# Minibinder variants against a MarR family transcriptional regulator

Target sequence: MPTTDPAAEPAAYWTGVAYQALIAFTRAHLAEQGITQPQFWLLRNLSPADLSPDGAPMTVPELRAAMATYLRAEDDLDAESEALVAKGQLSRDEAGGLTITEAGERARVAVKATTPRLRERIHEGVDDADYVAALGVLRRMIRNVS

Starting binder (72 residues): SEEDLKLFVEFLDVVGFRAGDPNMAGNKEALNDFLDIMDEAFEVYEKGEFDKEAKEYFEEKVLEFMRKHFHH

The site on this MarR family regulator was mostly helical and rich in arginine. In the starting design, binder helix 1 ran from target D128 and V132 past R119 to F40 and W41. Helix 2 faced target L135, R139, I142 and R143, while helix 3 and the tail met the target loop spanning D50 to P53.

All structures and outcomes here were computed, not measured, and real binding may differ. Each variant carried replacements in the template, meaning the best binder up to that point.

## Variant 1: L35W and R67Y

Predicted binding strength with L35W and R67Y seemed level with the starting design, which remained the template. In helix 2, W35 kept target I142 but traded R143 for R139. In helix 3, Y67 lost the arginine's backbone hydrogen bond to target D50 and its packing against L51 and P53. The binder shifted, and new contacts, including a salt bridge from its E46 to target R139, may have compensated.

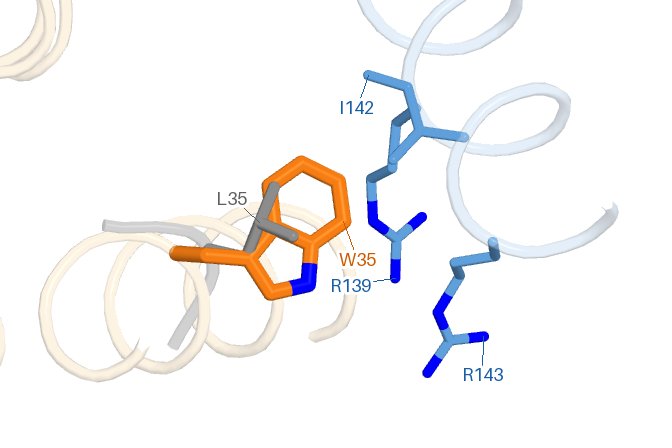
L35W near target R139, I142 and R143, with the old side chain gray, the new one orange and target residues blue. In every panel, a dashed line is a polar contact in that particular model; only those that persist from model to model count as bonds in the text.

## Variant 2: D21N and L35F

With D21N and L35F, the binder was expected to bind less avidly, and the pair was dropped. Loop residue D21 had hydrogen-bonded to target Y19, which the neutral N21 only brushed. F35 met target I142 and R143 as leucine had. This suggested position 21 as the cause, though neither replacement was tested alone.

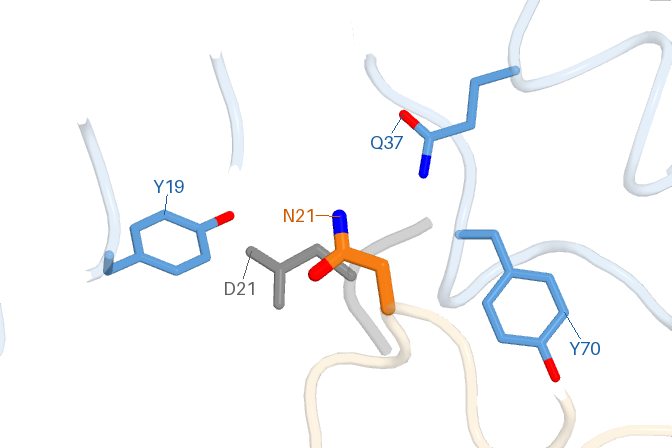
D21N near target Y19, Q37 and Y70.

## Variant 3: R18D and P22M

With R18D and P22M in place, the modelled binder plausibly bound better, and it became the template. R18 in helix 1 had rested against target W41, close to the like charge of R44. D18 instead formed salt bridges with target R44 and K112, plus a backbone hydrogen bond to R44. In the loop, M22 lay against target Y70 as proline had. Turning repulsion into attraction was a likely explanation, but M22 may have contributed.

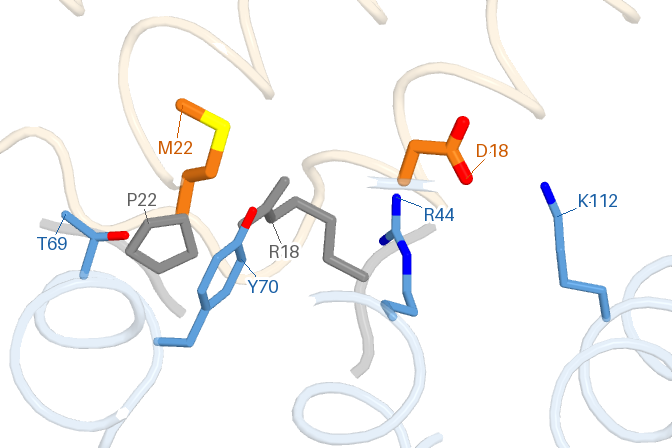
R18D and P22M near target R44, T69, Y70 and K112, with the old binder laid onto the new pose.

## Variant 4: A19V

Introducing A19V left predicted affinity about unchanged, so the template stood. In this background, neither side chain at this helix 1 position made lasting contact with the target.

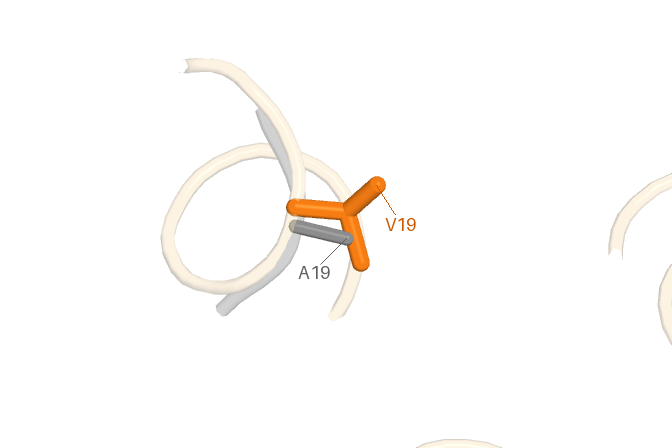
A19V, with no target residue close enough to draw.

## Variant 5: L5I and D18S

Computed binding strength with L5I and D18S seemed lower than for the template, and neither was kept. In helix 1, I5 still touched target D128 but lost A129. S18 preserved the backbone hydrogen bond to target R44 but gave up both salt bridges. The missing charge may have mattered, as may the reduced packing.

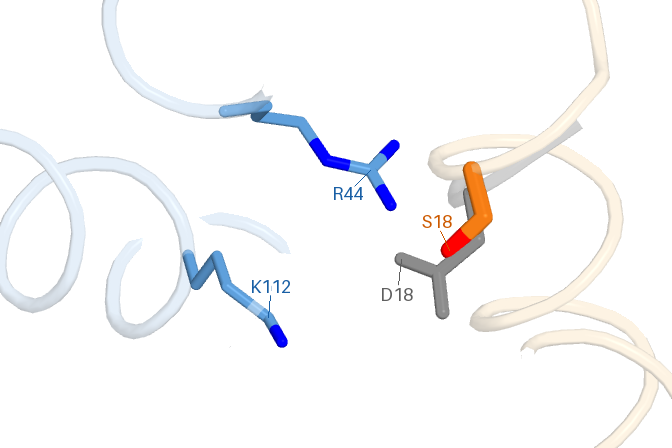
D18S near target R44 and K112.

## Variant 6: D13E

With D13E, the binder was predicted to bind much as before, and D13 stayed. The longer side chain in helix 1 reached target H123 and Y131, hydrogen-bonding to both, but no longer formed a salt bridge with R119. The exchange appeared roughly even.

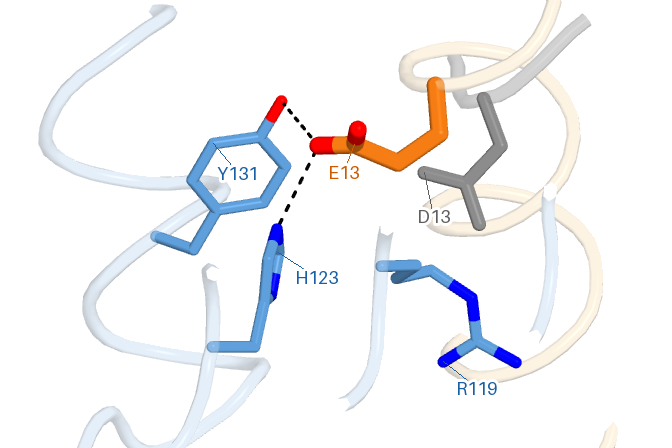
D13E near target R119, H123 and Y131.

## Variant 7: F17E and D39Y

With F17E and D39Y in place, modelled binding was far worse, and the template was retained. In helix 1, E17 hydrogen-bonded to target T115 but put a charge where an aromatic ring had packed. In helix 2, Y39 lay against target R139 and R143 without the aspartate's salt bridges. Binder D18 also lost its packing and backbone hydrogen bond with target R44. Either replacement could have been costly.

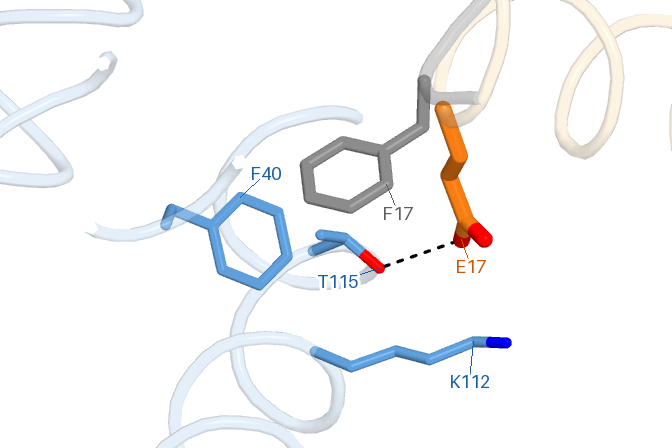
F17E near target F40, K112 and T115.

## Variant 8: F8V

Introducing F8V made little difference to expected affinity, and it was not adopted. F8 in helix 1 had leaned on target V132, which the smaller valine scarcely reached. Either that contact mattered little, or gains elsewhere, such as binder F17 meeting target T26, offset it.

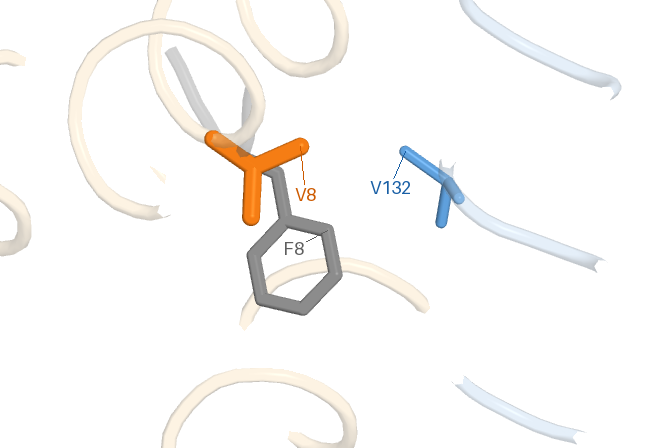
F8V near target V132.

## Variant 9: M22V and D39E

Predicted binding strength with M22V and D39E seemed on a par with the template, which was kept. V22 still rested on target Y70. E39 held the salt bridge to target R143 while only packing against R139, so the longer acid apparently preserved enough of the interaction.

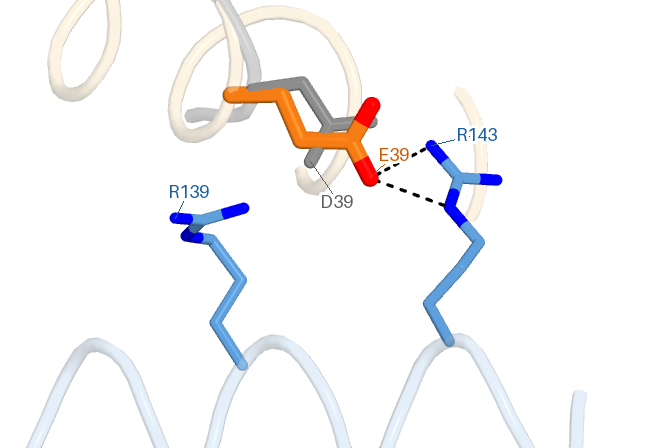
D39E near target R139 and R143.

## Variant 10: N32L

With N32L, the binder was expected to bind about as avidly, and the template did not change. Asparagine at this helix 2 position only grazed target R143, and leucine only grazed R143 and S146, probably burying too little surface to help.

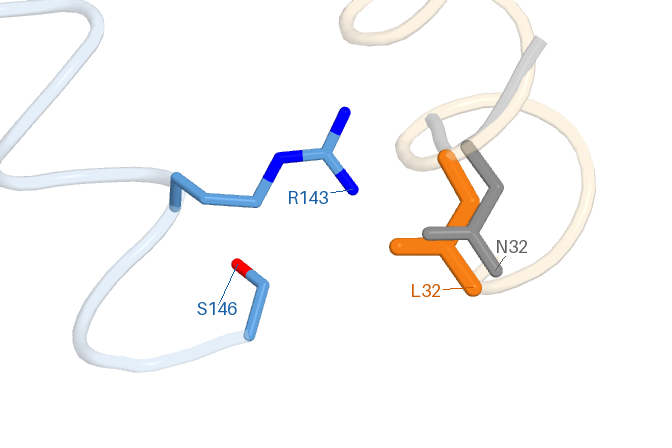
N32L near target R143 and S146.

## Variant 11: D13W

With D13W in place, the modelled binder plausibly bound better, and the replacement was carried forward. D13 had formed a salt bridge with target R119. The indole instead spread across target L118, R119, I122, H123 and Y131 and hydrogen-bonded to H123. Elsewhere, binder D21 gained a salt bridge to target R27, while binder D18 lost its bridge to target R44 and binder N23 its backbone bond to target T69. The broader packing seemed to outweigh the losses.

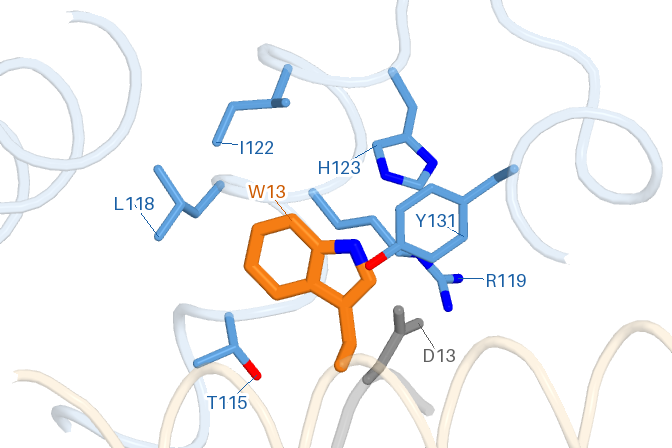
D13W near target T115, L118, R119, I122, H123 and Y131.

## Variant 12: V9A and N23D

Introducing V9A and N23D increased predicted affinity, and both entered the template. In helix 1, A9 kept target D128 but released Y131, while binder L5 and L12 gained contact with target V132. In the loop, D23 restored the backbone-to-backbone hydrogen bond with target T69, which N23 had only skimmed. A reseated helix, a better anchored loop or both could explain the gain.

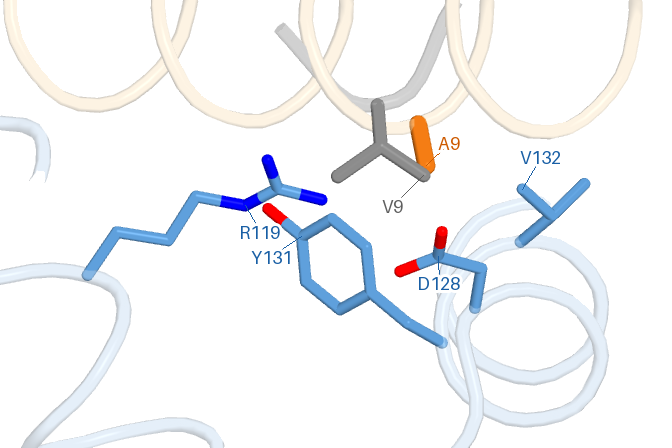
V9A near target R119, D128, Y131 and V132.

## Variant 13: D21E and H71S

Computed binding strength with D21E and H71S seemed level with the template, so neither was kept. E21 retained the salt bridge to target R27 and exchanged Q37 and Y70 for I23. In the tail, S71 held target L51 but lost N45 and S52. New packing of binder H72 on target S52 and M58 may have made up the difference.

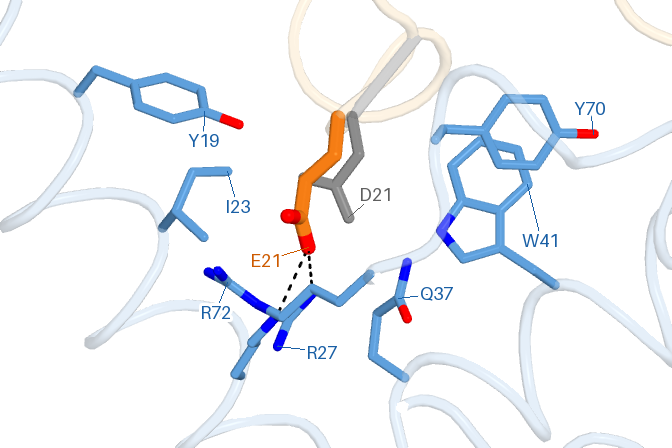
D21E near target Y19, I23, R27, Q37, W41, Y70 and R72.

## Variant 14: W13D and D18L

With W13D and D18L, the binder was predicted to bind far less avidly, and the pair was discarded. D13 regained the salt bridge to target R119 and hydrogen-bonded to H123 and Y131, but lacked the indole's packing on T115 and L118. L18 kept the backbone bond to target R44 but could not pair with K112. Both losses probably contributed.

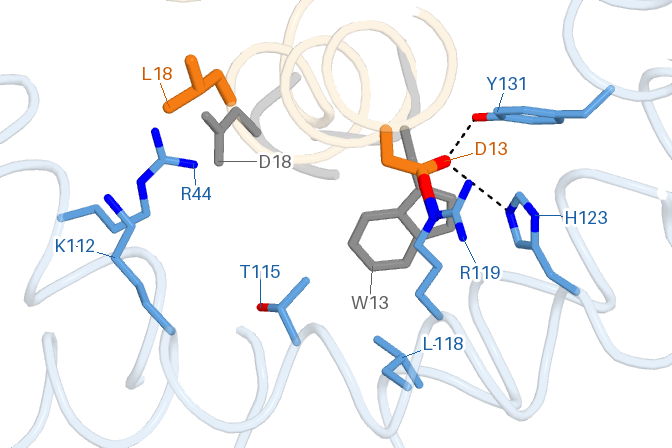
W13D and D18L near target R44, K112, T115, L118, R119, H123 and Y131.

## Variant 15: L12V and D18W

With L12V and D18W in place, the modelled binder plausibly bound worse, and the template stood. In helix 1, V12 kept target L135 and swapped V132 for Y131. W18 lay against target R44, D50 and K112, without the aspartate's salt bridge or backbone hydrogen bond. Bulk seemed a poor substitute for charge there, although V12 may have shared the cost.

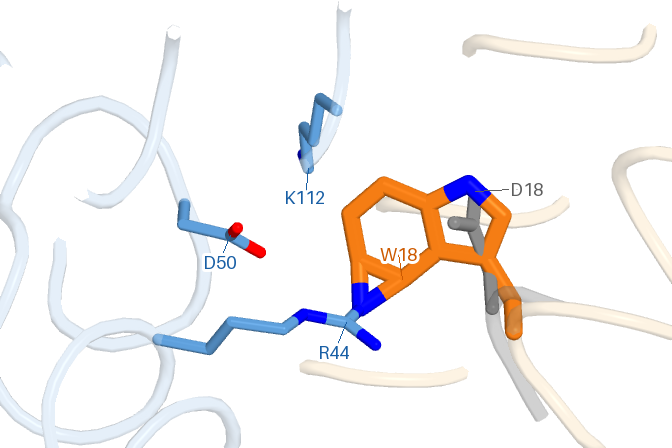
D18W near target R44, D50 and K112.

## Variant 16: D21E and L63M

Introducing D21E and L63M left expected affinity essentially unchanged, and neither was adopted. E21 kept target R27 and Q37, lost Y70, and added packing on I23 and a salt bridge to R72. In helix 3, M63 settled against target D50, which leucine had hardly reached. The added contacts did not explain the flat result.

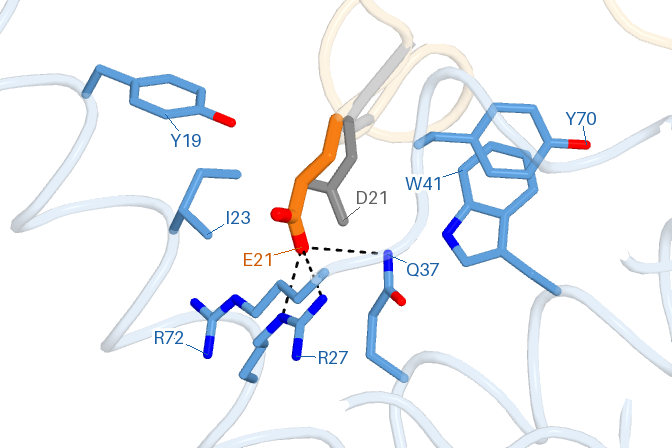
D21E among target Y19, I23, R27, Q37, W41, Y70 and R72.

## Variant 17: H71N

Predicted binding strength with H71N seemed similar to that of the template, which was retained. N71 kept only the hydrogen bond to the backbone of target L51, suggesting that the histidine's wider contacts with target N45, L51 and S52 added little.

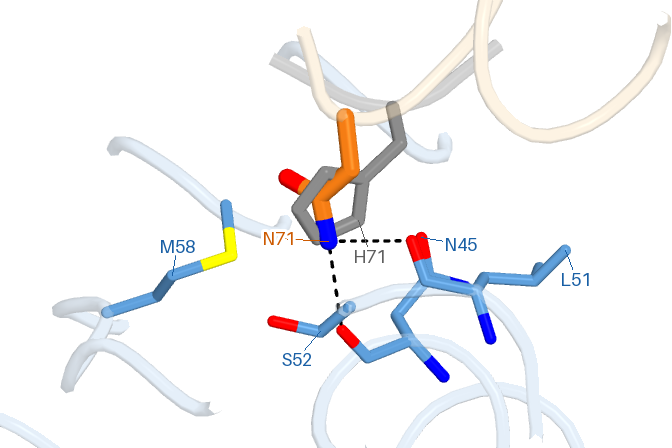
H71N near target N45, L51, S52 and M58.

## The resulting design

The best design was variant 12, carrying V9A, D13W, R18D, P22M and N23D. It was predicted to bind far better than the starting design, and its interface was modelled with confidence.

Final sequence: SEEDLKLFAEFLWVVGFDAGDMDMAGNKEALNDFLDIMDEAFEVYEKGEFDKEAKEYFEEKVLEFMRKHFHH

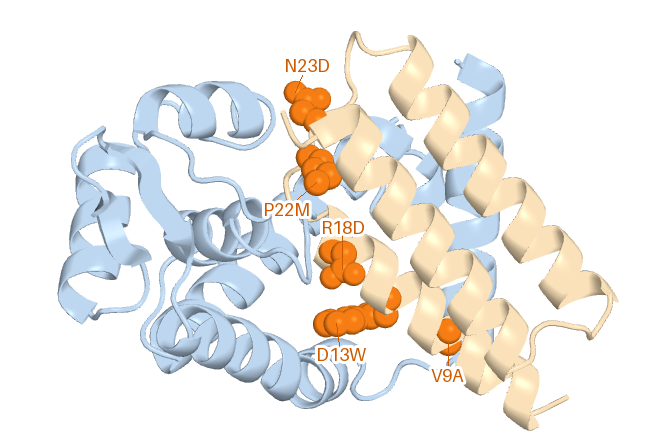
The final complex, with the target pale blue, the binder pale orange and side chains that differ from the start as orange spheres.

## What this target wanted from a binder

The predictions favored a large aromatic at binder position 13, against target L118, R119, H123 and Y131. Tryptophan there was the only gain traced to a single replacement. They also favored an acid at 18, near target R44 and K112, although that position always changed alongside another. A small residue at 9 and aspartate at 23 were favored as a pair.

In the best model, binder acids at 21, 36 and 39 paired with target R27, R139 and R143. Hydrophobic binder residues at 5, 12, 17, 22, 31, 35 and 42 supplied packing, while positions 8, 19, 32 and 71 tolerated the replacements tried.

The predictions disfavored combinations that removed the acid at 18 or 21, or that put an acid at 17 while removing the one at 39. Those were the changes to avoid, along with returning position 13 to aspartate.